Researcher: A loop proline sits amid this site, between a helix and a stretch of strands. The target is a DUF1486 family protein from Haloquadratum walsbyi, possibly just one domain, and the binder is a 64-residue minibinder.

Target: MTLSSRQIEATRAYYQSIDQDNYTKLTSLLTPEFTHQRSDQTLAGREQFVQFMRDERPVTDTTHVVESIYTDNNEVAVRGRLVQDGELLFEFVDIFSFDEDSMSGLQTYTQ

Starting binder: QRGPIRKEERPAFHALVREFVELLKRGKSSVDDPEVRAVFERIAREFGFESPEEAKEYVKAYLL

Co-folded model of the target and the binder:
């Protein structure tokens, strides 16, 4: 399995782990220094990010629907939709950066 | 950069965010919509944002 194929698999596992409330799995996908940047907000550090996703999100009964995946040079771009009860909440673009098999960063864009 | 909502304030904050989520399901997402603006004016007052626009950007950043 190629490195890019493993990175795509990890990207799908990222969304699956969040949607299934599997925070042990989510932690296993990230480097210790993982950062999540969205708008002008940054969550720095794997443990801080996972704690936020587990304990602090306002809405947790949602599904990330992956529409498209694109890869290049240790980055994976996802175009997707956040859905609750079959209804669209947001469209998003996520850009994952990888250190080999582990995610080192995520930039999220919404309108 | 704003930090997390305090633990004791989260239930009230999450309830208002769920009001916004119901508006999103009806296709209403902009603070130009009076119903959306009213939700974010409440969030801004109750949780100390400078404007409904700031409150909305905070909420959007933490929904995904």
């Amino acid at each position: 399995m190629t490195l890019s194929s493993r990175q795509i698999e990890a990207t799908r596992a990222y969304y699956q782990s969040i949607d299934q409330d599997n925070y042990t799995k989510l932690t296993s996908l990230l480097t210790p220094e993982f950062t999540h940047q969205r708008s002008d907000q940054t969550l720095a550090g794997r443990e801080q990010f996972v704690q936020f996703m587990r304990d602090e999100r306002p809405v947790t009964d949602t599904t990330h629907v992956v529409e498209s995946i694109y890869t290049d040079n240790n980055e994976v771009a996802v175009r997707g939709r956040l859905v609750q009860d079959g209804e669209l909440l947001f469209e998003f673009v996520d850009i994952f950066s990888f250190d080999e098999d582990s995610m080192s960063g995520l930039q999220t864009y919404t309108q | 950069q704003r930090g997390p909502i305090r633990k004791e304030e989260r239930p009230a904050f999450h309830a208002l965010v769920r009001e916004f989520v119901e508006l999103l399901k009806r296709g209403k997402s902009s603070v130009d919509d009076p119903e959306v603006r009213a939700v974010f004016e409440r969030i801004a007052r109750e949780f100390g944002f400078e404007s409904p626009e700031e409150a909305k950007e905070y909420v959007k950043a933490y929904l995904l």

How do they meet?

Modeller: All structures and binding effects here are model predictions, and experiments might disagree. The binder's first helix runs from target E56 and the proline, P58, to target Q84, D85 and L89. Its third helix and tail touch target R38, F52, F90 and F92. Every swap is in the binder, and each mutant is compared with the running best, initially the starting sequence.

Researcher: Is binding lower or higher after K60Q?

Modeller: Neither; it is predicted to be essentially the same. Binder K60, in the third helix, rests on target F90 and hydrogen-bonds to the backbone of target Q111. Glutamine bonds to target T110 instead, apparently an even trade. The starting sequence stays.

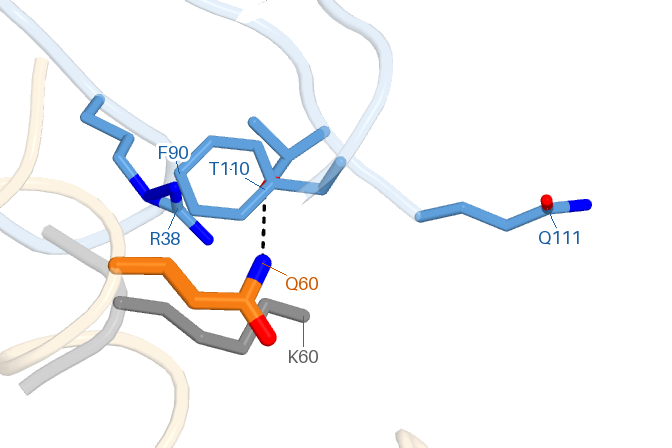
K60Q beside target F90, T110 and Q111, with the old side chain gray, the new one orange and target residues blue, as in every close-up. Only one of the repeated predictions is pictured each time, with dashes for its possible hydrogen bonds; the text goes by what most predictions agree on, which may be fewer bonds.

Researcher: Does A15E+V17I+R26Q make it a weaker binder?

Modeller: Yes, weaker in the prediction, so it is dropped. All three lie in the first helix. Only position 17 steadily touches the target, and isoleucine meets target P58 just as valine does. The contacts don't explain the loss or single out a swap.

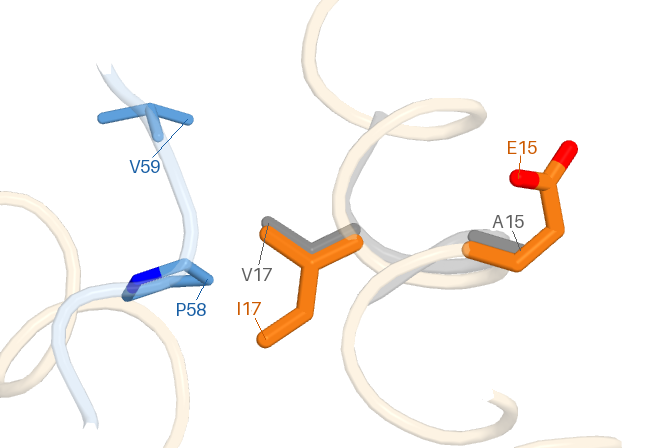
V17I and A15E with target P58 and V59.

Researcher: Gain, loss or no change from K25E+A61E+L64F?

Modeller: A large predicted loss, and the mutant cannot be placed reliably on the target. In the running best, binder K25 forms a salt bridge with target D85, A61 lies against target R38, and L64 against target L82 and F92. Reversing the charge beside D85 could hurt, but so could either larger side chain. None is kept.

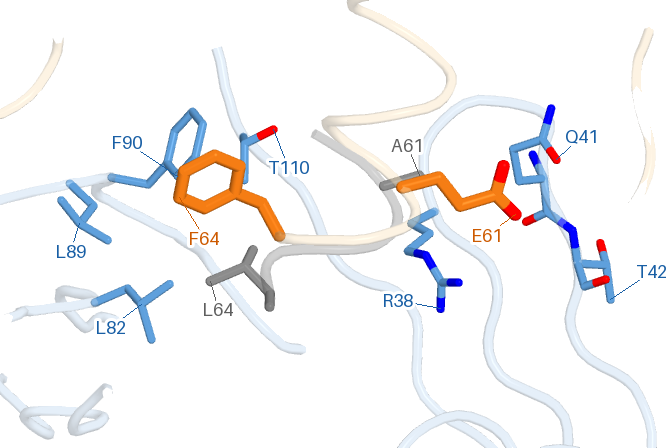
L64F and A61E, laid onto the earlier design's pose, near target R38, Q41, L82 and F90.

Researcher: Does binding come out lower or higher with Y62Q?

Modeller: Higher, as modelled. The tyrosine, in the third helix, leans on target F52 and P58. Glutamine keeps both contacts and adds a hydrogen bond to target Q41, so a slimmer, polar side chain seems to suit this partly polar spot. This becomes the running best.

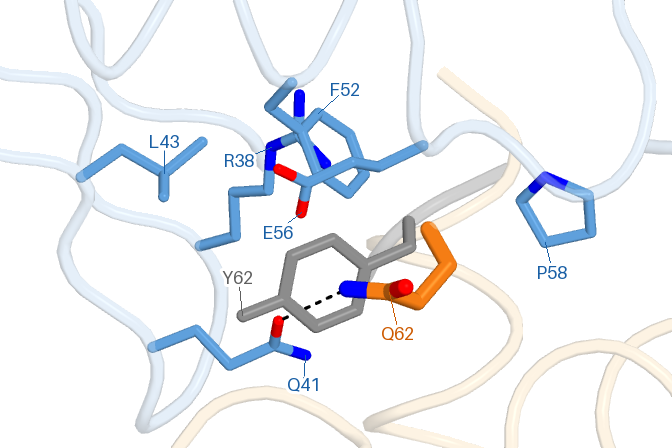
Y62Q among target Q41, F52 and P58.

Researcher: Does L24I+K25L+K60R weaken binding?

Modeller: Yes, it is predicted to be far weaker, and is discarded. Binder position 24 still touches target L89, and arginine at 60 keeps the bond to target Q111 but loses the one to T110. Leucine at 25 gives up the hydrogen bond to target Q84 and the salt bridge with D85. That is a plausible cause, though the swaps aren't separated.

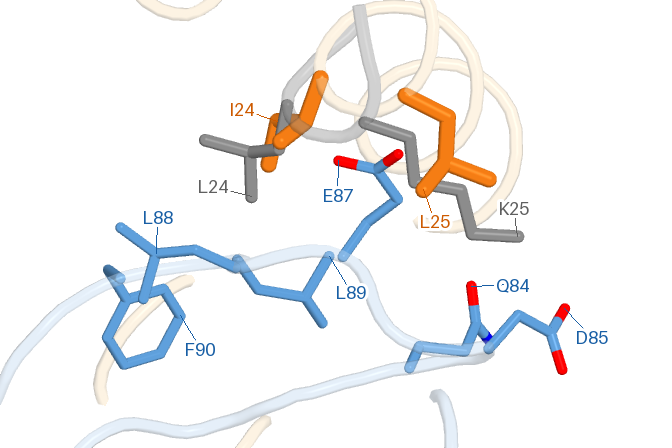
K25L and L24I near target Q84, D85, E87 and L89.

Researcher: Is H14Q a gain, a loss or no change?

Modeller: No real change is predicted. Binder H14, in the first helix, touches target P58 and hydrogen-bonds to the backbone of target E56. Glutamine keeps only the proline contact, but binder R18 gains a salt bridge with target D61, which may compensate. Histidine stays.

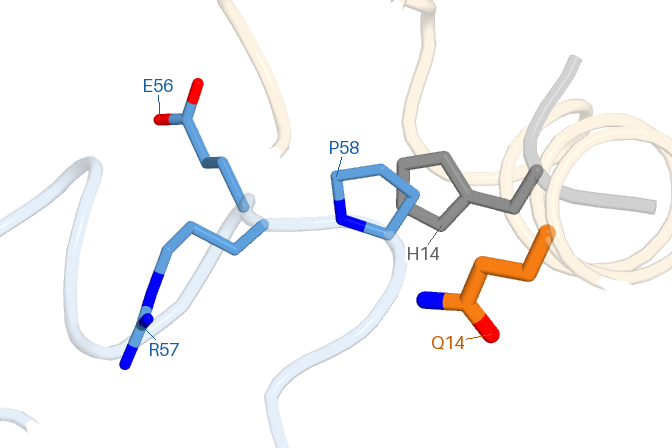
H14Q beside target E56, R57 and P58.

Researcher: Is binding lower or higher after R18F?

Modeller: Neither; the computed binding is about level. One helical turn on from H14, binder R18 only grazes target P58 and V59. Phenylalanine settles against V59, but that hydrophobic contact brings no evident net benefit. Arginine stays.

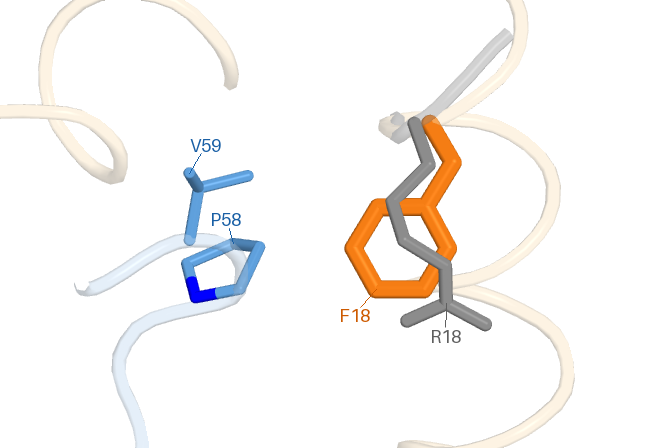
R18F with target P58 and V59.

Researcher: Does R10V+F13M+Q62N make the binder weaker?

Modeller: Yes, far weaker by prediction, with no trustworthy binding position, so it is set aside. Valine cannot replace binder R10's salt bridge with target E56. Asparagine, being shorter than glutamine, may not reach target Q41. Binder F13 only brushes target P58. The blame can't be divided from this mutant.

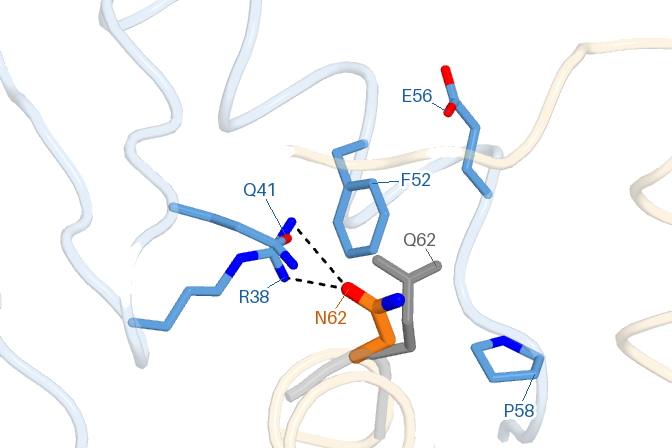
Q62N near target Q41, F52 and P58.

Researcher: Gain, loss or no change from Y58F?

Modeller: A predicted gain, making a new running best. Both rings rest on target Q41 from the third helix, and only the hydroxyl is removed. Elsewhere, binder R2 gains a backbone hydrogen bond with target D40, while K60 loses its bond to target T110. The hydroxyl seems dispensable, but these contacts don't clearly explain the improvement.

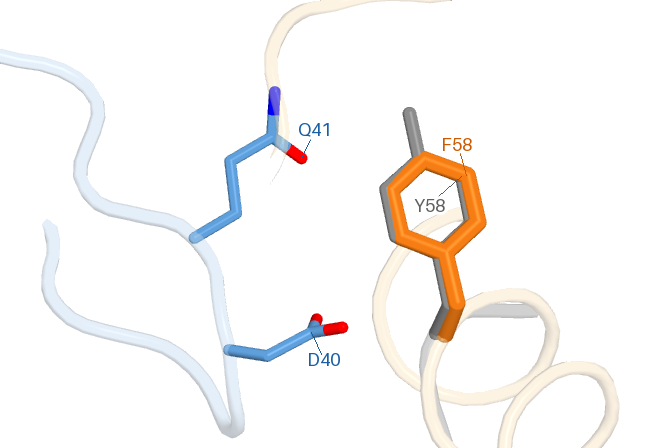
Y58F beside target D40 and Q41.

Researcher: With R10V alone, is binding lower or higher?

Modeller: Lower, the model predicts, so arginine stays. The salt bridge with target E56 disappears, and valine finds no lasting contact. Binder Q1, R2 and H14 also lose hydrogen bonds to the target backbone, suggesting that R10 steadies this end of the binder.

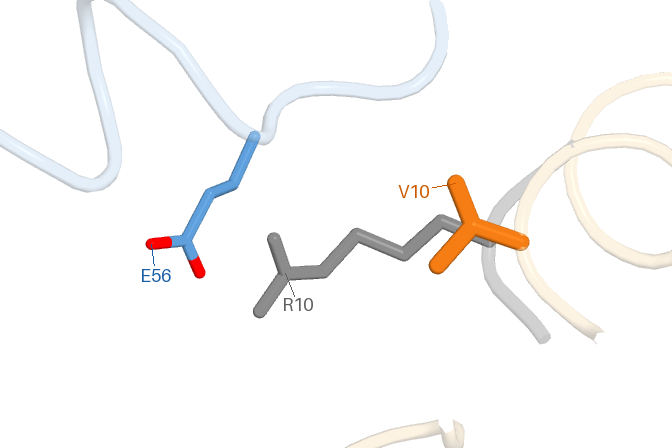
R10V with target E56.

Researcher: Does V17E make it a weaker binder?

Modeller: Yes, much weaker in the prediction. Glutamate still touches target P58, but it puts a charge against a nonpolar ring, which probably costs it favorable contact with water. The binder's tail gains contacts, while Q1, R2 and Q62 lose their hydrogen bonds to the target. Valine remains.

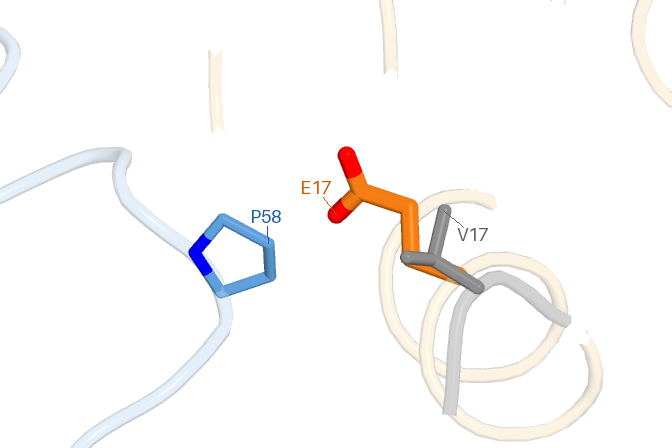
V17E against target P58.

Researcher: Gain, loss or no change from Q62F?

Modeller: A large predicted loss, so glutamine is retained. Phenylalanine touches target R38 and F52 but gives up the contact with P58 and the hydrogen bond to Q41. Since glutamine also beats tyrosine, this spot seems to prefer a flexible polar side chain to a ring.

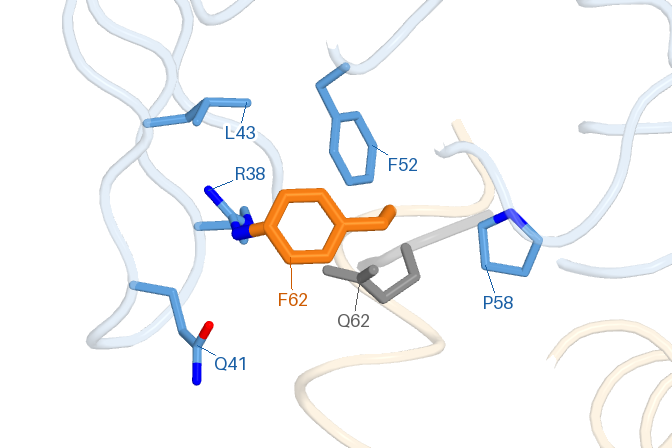
Q62F among target R38, Q41, F52 and P58.

Researcher: Is binding lower or higher after L64H?

Modeller: Neither; it is modelled as essentially the same. The binder's terminal leucine lies on target L82, F90 and F92, and its backbone bonds to the target's own H64. Histidine leaves L82, keeps both phenylalanines, and hydrogen-bonds to target H64 and D94. Polar bonds may offset the lost hydrophobic contact. Leucine stays.

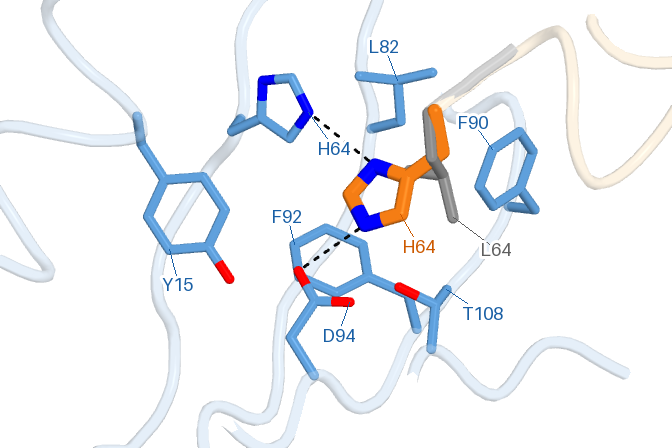
L64H with target H64, L82, F90, F92 and D94.

Researcher: Does K25F weaken binding?

Modeller: Yes, the predicted drop is large, and lysine stays. At the far end of the first helix, the ring still lies against target Q84 and E87, but it can neither hydrogen-bond to Q84 nor pair with target D85. This acidic patch appears to need a positive charge, which also fits the losses in mutants carrying glutamate or leucine here.

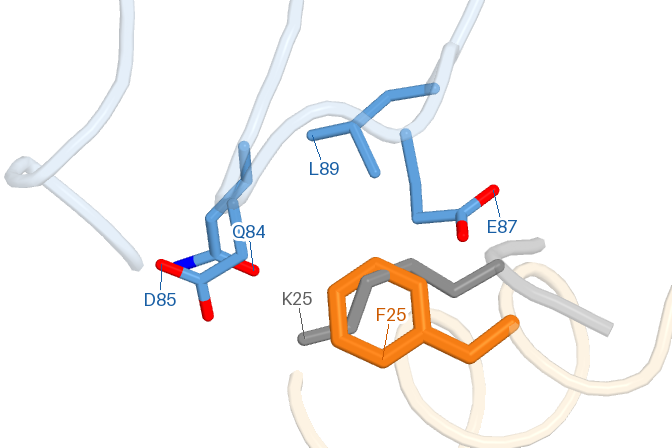
K25F near target Q84, D85 and E87.

Researcher: Is A61S a gain, a loss or no change?

Modeller: A loss, as computed, so alanine is kept. Serine still sits against target R38, but the hydrogen bond from the binder's backbone to that arginine goes. The added hydroxyl finds no partner on the target and may disturb a close fit.

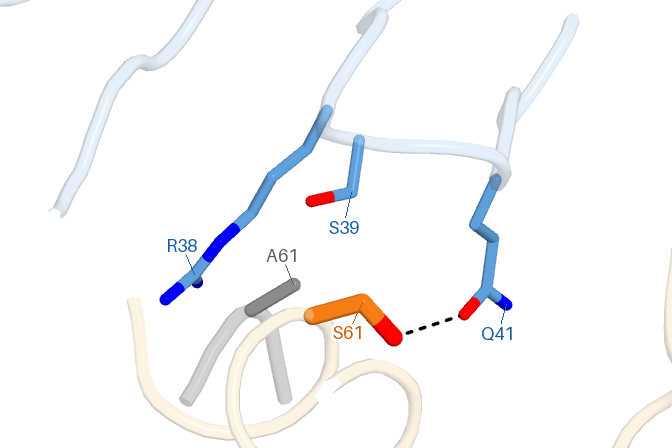
A61S beside target R38, S39 and Q41.

Researcher: Does binding end up lower or higher with R18E?

Modeller: Lower in the prediction, and it isn't adopted. Like arginine, glutamate hardly reaches target P58 and V59, so direct contacts don't explain it. Since neutral phenylalanine is tolerated, the trouble may be a negative charge near acidic target residues such as D61.

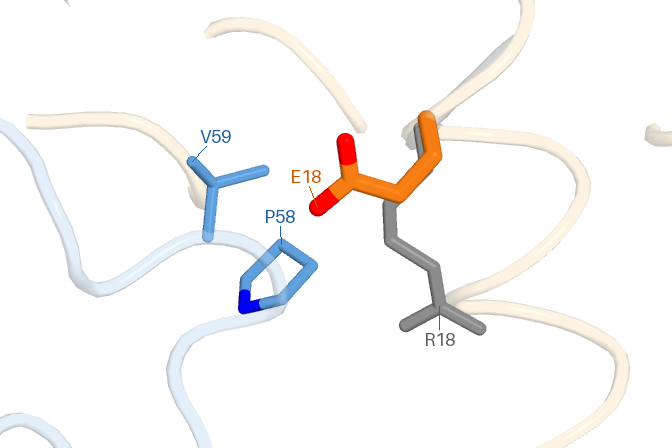
R18E with target P58 and V59.

Researcher: Does K60R alone make the binder weaker?

Modeller: Yes, it is predicted to be weaker, so it is dropped. Arginine keeps lysine's contacts with target F90, T110 and Q111, and adds hydrogen bonds to T110. However, binder L64 loses target F90, and binder R2 loses its bond to target D40. The bulkier group may shift the fit by more than the new bonds repay.

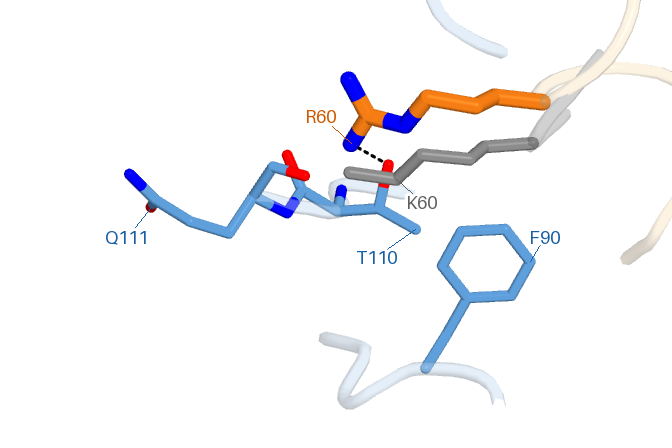
K60R beside target F90, T110 and Q111.

Researcher: Gain, loss or no change from K60Q on the present running best?

Modeller: A predicted gain, and it is carried forward. Glutamine keeps the contacts with target F90, T110 and Q111 and adds a hydrogen bond to T110. Binder K56 and E57 also gain bonds, to target Q111 and S39. The same swap is neutral in the starting sequence, so its value seems to depend on having Q62, F58 or both nearby.

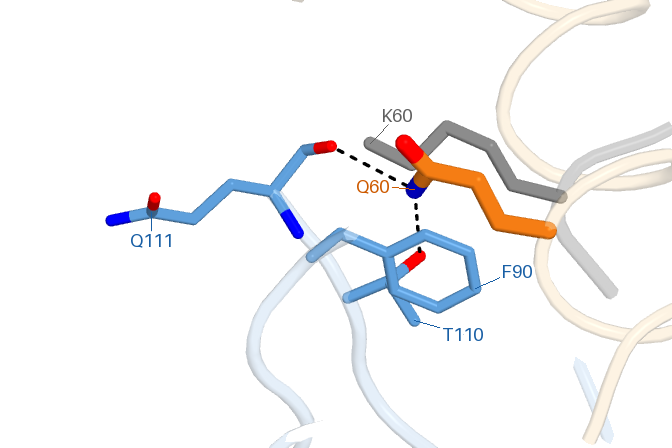
K60Q with target F90, T110 and Q111.

Researcher: Is binding lower or higher after R42E+A44V+E57Q?

Modeller: Higher, by prediction, and all three are kept. Positions 42 and 44, in the binder's second helix, make no lasting target contact before or after. In the third helix, position 57 trades a hydrogen bond to target S39 for bonds to the side chain and backbone of target T110. That may help, but no mutant isolates it.

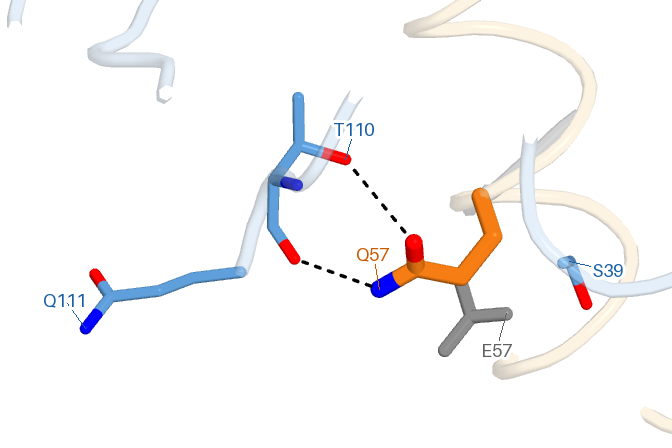
E57Q near target S39, T110 and Q111.

Researcher: Which design is best overall?

Modeller: That last mutant, which carries R42E+A44V+E57Q+Y58F+K60Q+Y62Q. It is predicted to bind far better than the start, and its interface is modelled with confidence.

Final binder: QRGPIRKEERPAFHALVREFVELLKRGKSSVDDPEVRAVFEEIVREFGFESPEEAKQFVQAQLL

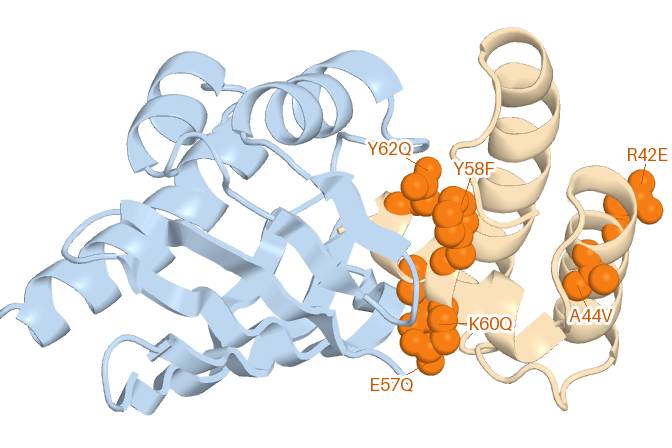
The whole final complex, with the target pale blue, the binder pale orange and side chains that differ from the start as orange spheres.

Researcher: What does this target want from a binder?

Modeller: On the binder's first helix, the predictions favor positive charges at both ends, R10 for target E56 and K25 for target D85. Between them they favor nonpolar V17 on target P58. Binder V21 and L24 cover target L89, though neither is tested alone.

On the third helix, they favor phenylalanine at 58 against target Q41, small alanine at 61 against target R38, and glutamine at 60, and possibly 57, to bond with target T110. Glutamine is also preferred at 62, against target F52 and P58, although its bond to Q41 is absent from the final model. Binder L63 and L64 cover the hydrophobic patch around target F90, with histidine tolerated at 64.

The predictions argue against removing the charge at binder position 10 or 25, and against glutamate at 17 or 18, arginine at 60, serine at 61 and an aromatic ring at 62.